The chemical problem at this site on a bacterial cupin domain-containing protein was to cover small patches of nonpolar surface while accommodating the acidic and basic side chains scattered around them, on strands and loops alike. The starting binder was an 80-residue minibinder with two helices. All structures and outcomes below were computed, and are best read as plausible predictions that no experiment has checked.

Target sequence: MLAARSGPKRRSSSRPTDQAKHYRWDDLPREDLNPLLSRRLVTGGDMMIAHVYLKQGCIVPKHAHHNEQLTYVLEGCLRFRLGDDGEQVVDVNGGEVLCIPRDLPHEAEALADTLDVDVFNPPREDWLDGSDAYLRRPA

Starting binder: QRLSPAQREEAKTALRPYLTFLMMMRNEPNIQAYENRERPEESGLSPGERAELDAELQRMIAALAALEEQVRARIRRLSQ

A model of the two together, with the target as the first chain:
């Protein structure tokens, strides 16, 4: 008696690396970097998107990174100073976007309580491994 | 003030870390002002003591911002 194959190869609906992942921001862990600065991250293979929560007066010190950055302010206002000498000054208000090319030095100050969405390509590895000392309160 | 272009860039290179340091210094009194306002129970200070602390922190913030602007103005002059 030959048993029929119980199931010929059926295409899996997904593999772990191929499956779409759905997130709600409220379900994601919030990382508090200092009392004025926190974030939530979603990282894919090639991109990272973040909610960044800044209290008024929060300062992001001058830094640069190889990641291209899109900064989309949903609420509030971030003042950016860009370039080695801060020669370009841009206030990014709610509803506005700033594109920061790779390796362009920049610093920011929250002029109001701000909800900021940052997109990076590639993902910020220093945010994933915790080596982002420039954002943390010194010990 | 007859600095060459190379001398101007050298002066700006010396000033840039100073500006970065001043900005980082301003972040701390901003944090303390926030904590004083939003987490008063952590300090053990009376309401009057918290008001006095806030006023002093605001004066420190303003003084640091003024120093930053002086450094930025010098960098701008060197950049023409």
């Amino acid at each position: 008696m030959l048993a029929a194959r119980s199931g010929p190869k059926r295409r899996s609906s997904s593999r772990p690396t191929d499956q779409a992942k759905h997130y709600r921001w409220d379900d994601l862990p919030r990382e508090d970097l200092n009392p004025l600065l926190s974030r939530r991250l979603v990282t894919g293979g090639d991109m990272m998107i973040a909610h960044v929560y800044l209290k008024q007066g929060c300062i992001v010190p001058k830094h640069a990174h190889h990641n291209e950055q899109l900064t989309y302010v949903l609420e509030g206002c971030l003042r950016f100073r860009l370039g080695d000498d801060g020669e370009q000054v841009v206030d990014v208000n709610g509803g506005e976007v700033l594109c920061i090319p790779r390796d362009l030095p920049h610093e920011a100050e929250a002029l109001a309580d701000t909800l900021d969405v940052d997109v990076f390509n590639p993902p910020r590895e220093d945010w994933l491994d915790g080596s982002d000392a420039y954002l943390r309160r010194p010990a | 003030q007859r600095l060459s272009p190379a001398q101007r860039e050298e002066a700006k290179t010396a000033l840039r870390p100073y500006l970065t340091f001043l900005m980082m210094m301003r972040n701390e009194p901003n944090i303390q002002a926030y904590e004083n306002r939003e987490r008063p129970e952590e300090s053990g200070l009376s309401p009057g003591e918290r008001a006095e602390l806030d006023a002093e922190l605001q004066r420190m913030i303003a003084a640091l911002a003024a120093l930053e602007e002086q450094v930025r103005a010098r960098i701008r002059r060197l950049s023409q």

Mutations refer to the binder, and each mutant was built on and compared with the baseline, the best design up to that point.

E35Q scored far below the starting design. On the first helix, E35 had rested against target P35 and formed a salt bridge with target R137. Glutamine keeps the shape but removes the charge, and the mutant could not be placed reliably, suggesting that the ion pair mattered.

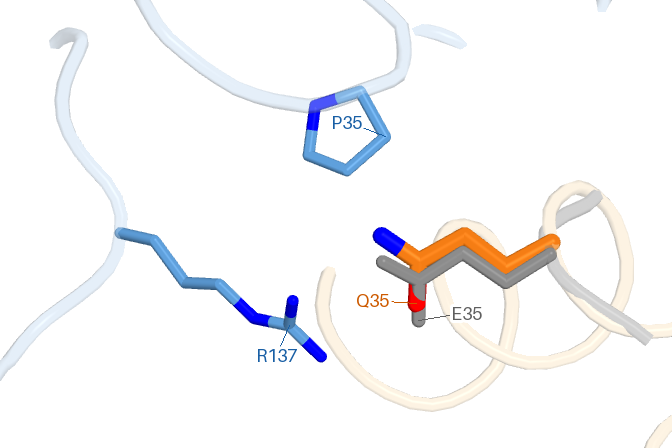
E35Q overlaid on the earlier pose near target P35 and R137, with the old side chain in gray, the new one in orange and target residues in blue. Throughout, dashed lines are the polar contacts of just the one model drawn; the description keeps to bonds found in a majority of the models.

R26N/R72K came out far behind in the prediction. R26 had lain against target I59 and paired with target E109, while R72, on the second helix, had paired with target E107 beside target R81. Asparagine is short and neutral, whereas lysine retains the charge, but without a dependable model of the complex their effects could not be separated.

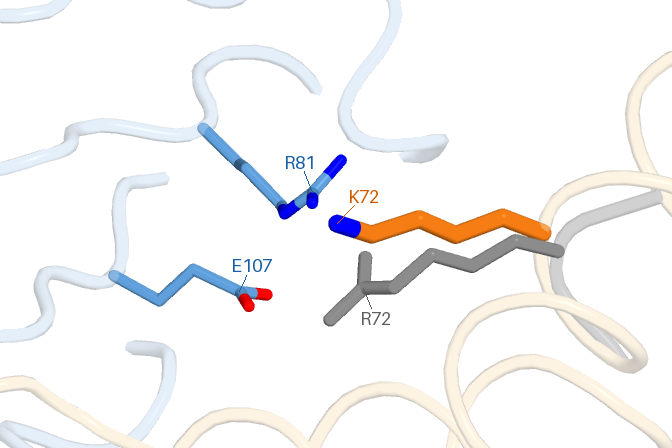
R72K overlaid on the earlier pose, with target R81 and E107.

I31M was superior by the score and became the baseline. Both side chains contacted target N34, P35, L36 and R137, so the contacts did not explain the gain. Flexible, unbranched methionine may have fitted this patch more closely.

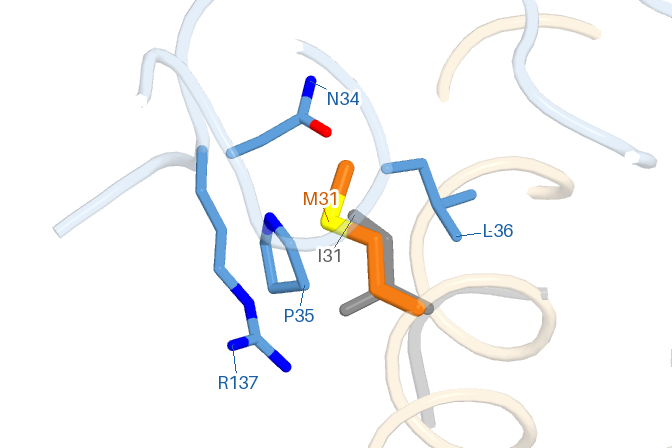
I31M with target N34, P35, L36 and R137.

N27T scored below the baseline. N27 had leaned on target I59 and hydrogen-bonded to its backbone; threonine only grazed that residue, probably because it was too short to reach. Binder E68 also came near the like charge of target E107.

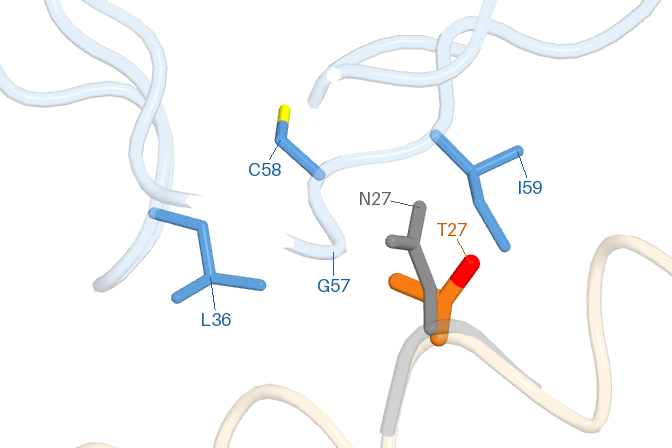
N27T with target L36, G57, C58 and I59.

K12L/E28Y/Q32L was inferior by the score. L12 gave up the salt bridge to target D85, and Y28 exchanged the one to target R137 for contact with target P138. L32, like the glutamine, hardly reached R137. Binder M31 also lost R137, while binder S79 gained a hydrogen bond to D85. The new contacts apparently did not make up for the lost ion pairs.

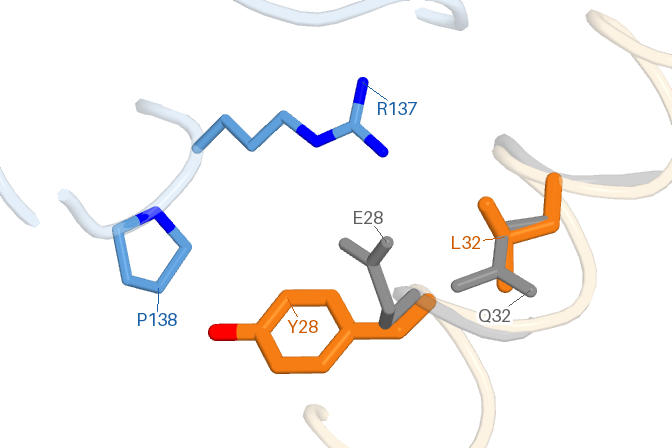
E28Y and Q32L with target R137 and P138.

E35R came out far behind the baseline, and no reliable binding arrangement emerged. It put a positive charge where glutamate had paired with target R137, so repulsion was a likely contributor.

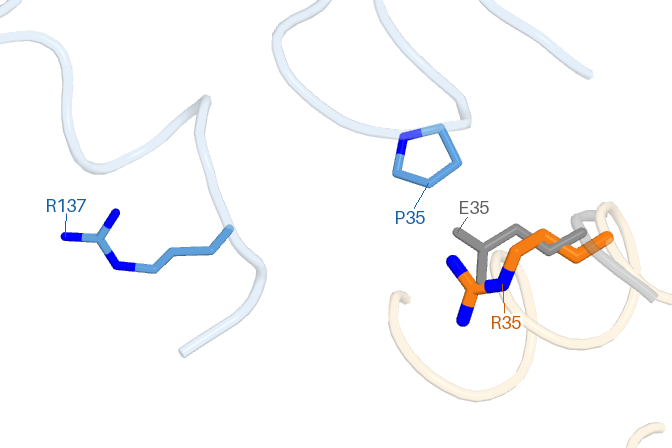
E35R with target P35 and R137.

R16K/Y34F/E35Q scored far below the baseline. K16 kept the salt bridge to target D85 but lost arginine's contact and backbone hydrogen bond with target D84. F34 preserved tyrosine's contacts with target P35, L36 and K55. Q35 stayed against target P35 but offered target R137 only a neutral hydrogen bond. Given the earlier result for E35Q alone, this was the likeliest cause.

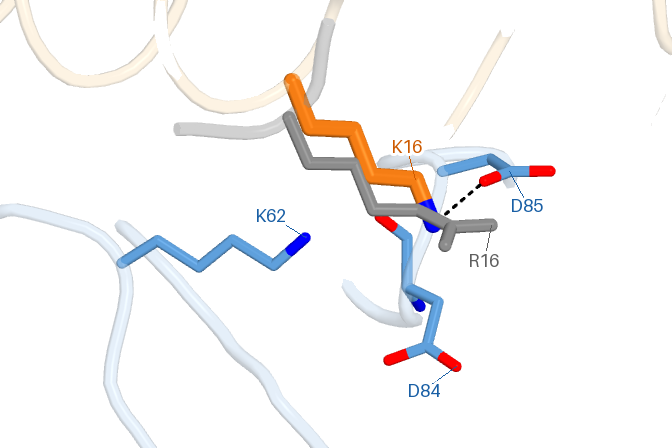
R16K with target K62, D84 and D85.

T20V/M23Q/M24Y came out ahead in the prediction, and all three mutations were carried forward. V20 settled against target K62, which threonine had only brushed. Q23 retained methionine's contact with target I59 and added hydrogen bonds to target E107 and the K62 backbone. Y24 covered target P61 as before and also reached target Y134. Both nonpolar coverage and polar pairing could have helped, but no mutation was tested separately.

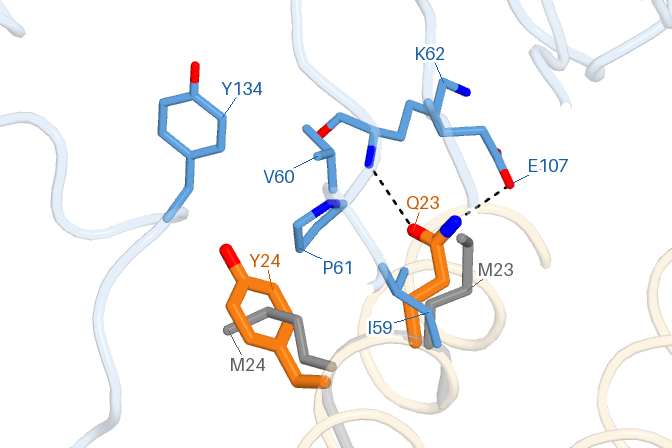
M23Q and M24Y with target I59, P61, K62, E107 and Y134.

N27M/Y34N was far inferior by the score, with no trustworthy placement on the target. Methionine could not supply the side-chain hydrogen bond to the backbone of target I59, and asparagine removed the ring that had covered target P35, L36 and K55. Either loss could have been responsible.

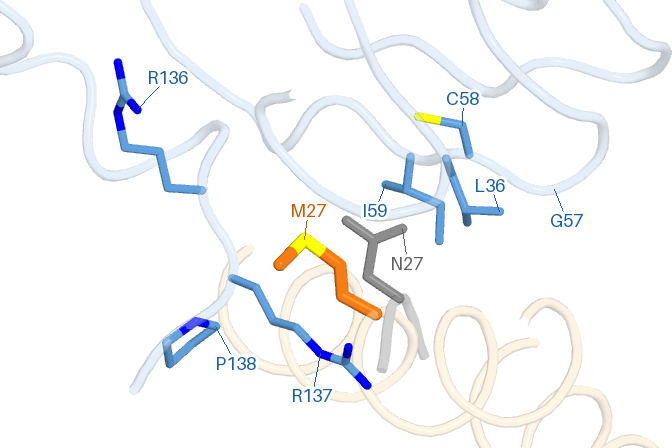
N27M overlaid on the earlier pose, with target residues including L36, G57, I59 and R137.

R26H/E28D/I75V scored far below the baseline and also left the binding mode uncertain. The original residues had paired with target E109, paired with target R137 and rested against target D85, respectively. Every replacement was shorter, and histidine is mostly neutral, so reach or charge may have been lacking.

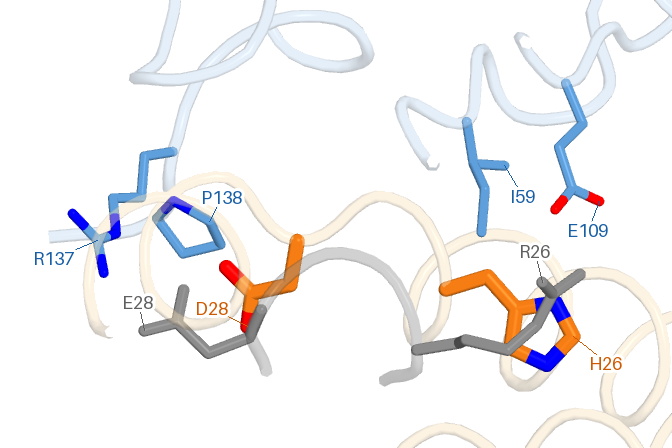
E28D and R26H overlaid on the earlier pose, with target I59, E109, R137 and P138.

P29F/R74E scored above the baseline and replaced it. Neither position contacted the target consistently, before or after. Binder R16 actually lost its hydrogen bond to the target D84 backbone, and binder Q23 lost its contacts with target I59 and the K62 backbone. The interface therefore did not explain the gain, although removing a proline may have steadied the first helix.

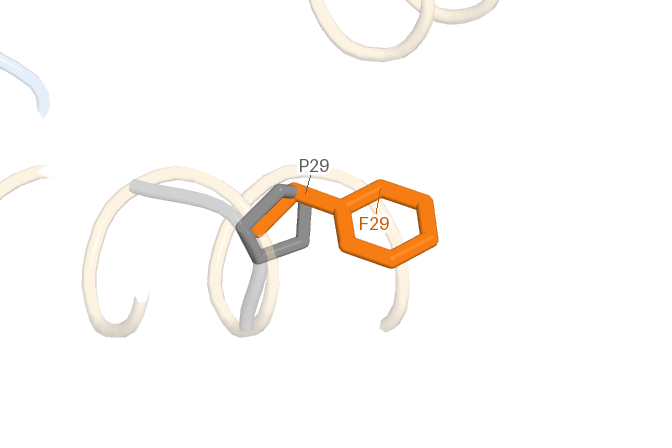
P29F, with no target residue close enough to be drawn.

Q32E/E35H came out far behind in the prediction. Q32 had only skimmed target R137, whereas E35 had paired with it and touched target P35. Neither replacement kept a persistent contact, so a nearby glutamate apparently could not stand in for E35.

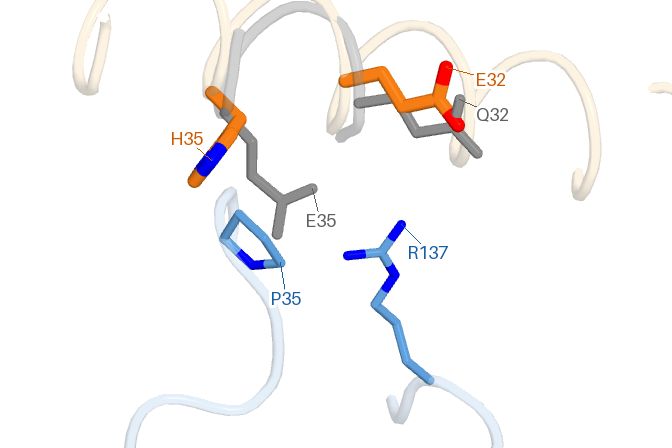
E35H and Q32E with target P35 and R137.

Y24I/R72Y scored about level with the baseline and was not retained. I24 still covered target P61. Y72 lay against target R81, D85, G86 and E107, replacing the E107 salt bridge with a hydrogen bond and removing a positive charge beside R81. Binder K12 and R16 gained contacts with target D85 and D84, respectively. Gains and losses may have cancelled.

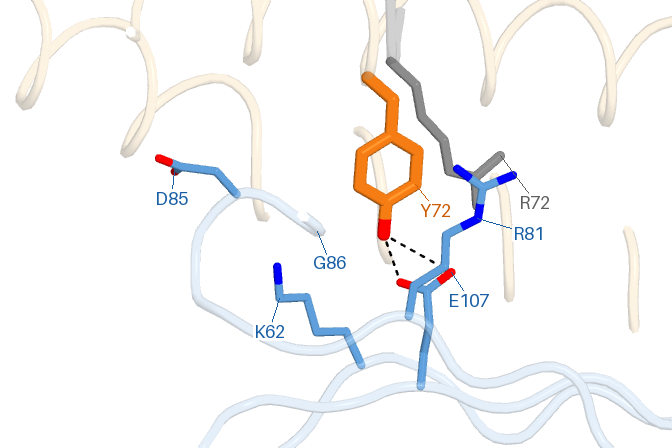
R72Y with target K62, R81, D85, G86 and E107.

R16D was essentially tied with the baseline, which stayed in place. Arginine had paired with target D85 while sitting near the like charge of target K62; aspartate paired with K62 instead. Binder K12 lost its D85 salt bridge, binder E69 gained one with target R81, and binder Q23 reached target P61 and the K62 backbone. This mixed-charge region seemed able to accommodate either sign.

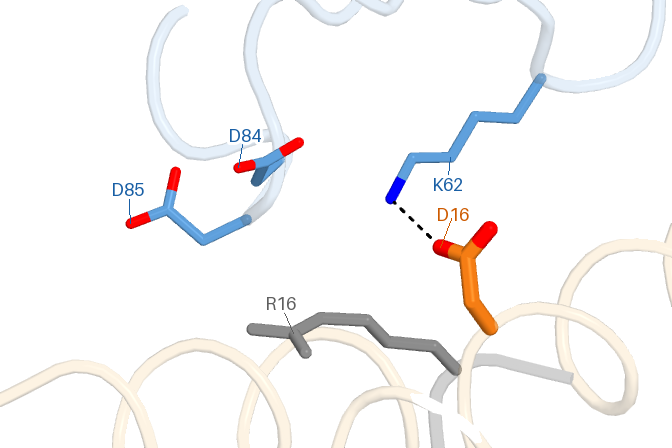
R16D with target K62, D84 and D85.

N27Q/R72K/I75S was inferior by the score. Q27 and K72 reproduced their predecessors' contacts, and S75 hydrogen-bonded to target D85 where isoleucine had rested against it. Binder R16 lost its D85 salt bridge, though binder Q23, Y24 and E69 gained contacts. These changes offered no clear explanation.

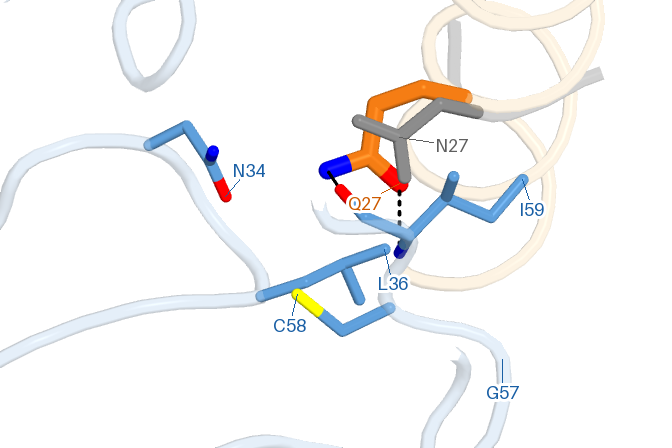
N27Q with target N34, L36, G57, C58 and I59.

R72Q came out roughly even in the prediction and was not kept. Glutamine made only glancing contact with target R81, D85, G86 and E107. Losing the E107 salt bridge may have been offset by relief of repulsion from R81, which now paired with binder E69, and by added contacts from binder K12 and R16.

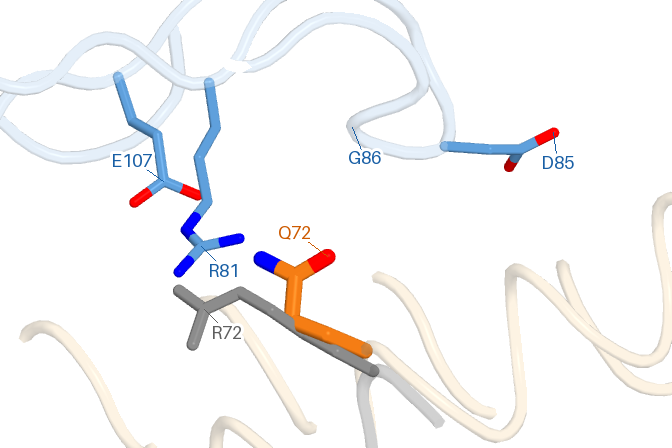
R72Q with target R81, D85, G86 and E107.

The best design overall was T20V/M23Q/M24Y/P29F/I31M/R74E, which scored far above the start and had a confidently predicted interface.

Final binder: QRLSPAQREEAKTALRPYLVFLQYMRNEFNMQAYENRERPEESGLSPGERAELDAELQRMIAALAALEEQVRAEIRRLSQ

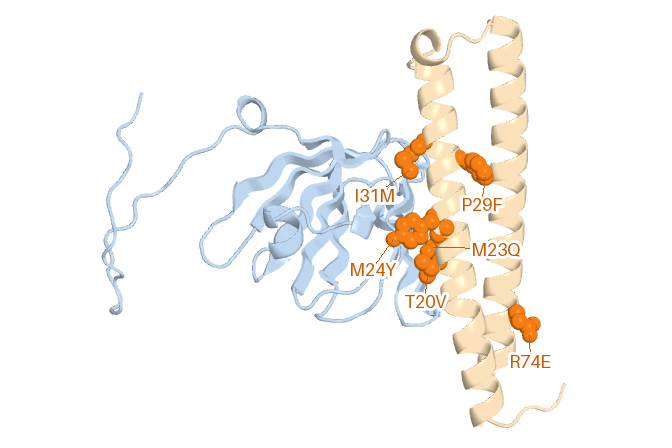
The final complex, with the target in pale blue, the binder in pale orange and side chains that differ from the start as orange spheres.

The predictions most clearly favored glutamate at binder position 35, facing target R137. Beside it, they favored methionine at 31 over target P35 and L36, and asparagine at 27 for the backbone of target I59. V20, Q23 and Y24 were favored as a group along target P61, K62 and E107, as were F29 and E74 away from the interface. Less directly, the results supported keeping a ring at 34 and long charged side chains at 26 and 28, opposite target E109 and R137. Positions 16 and 72, each facing target charges of both signs, were more tolerant. The changes to avoid, by these predictions, were neutralizing or reversing the charge at 35, giving up the backbone hydrogen bond at 27, and shortening or removing several salt-bridging side chains at once.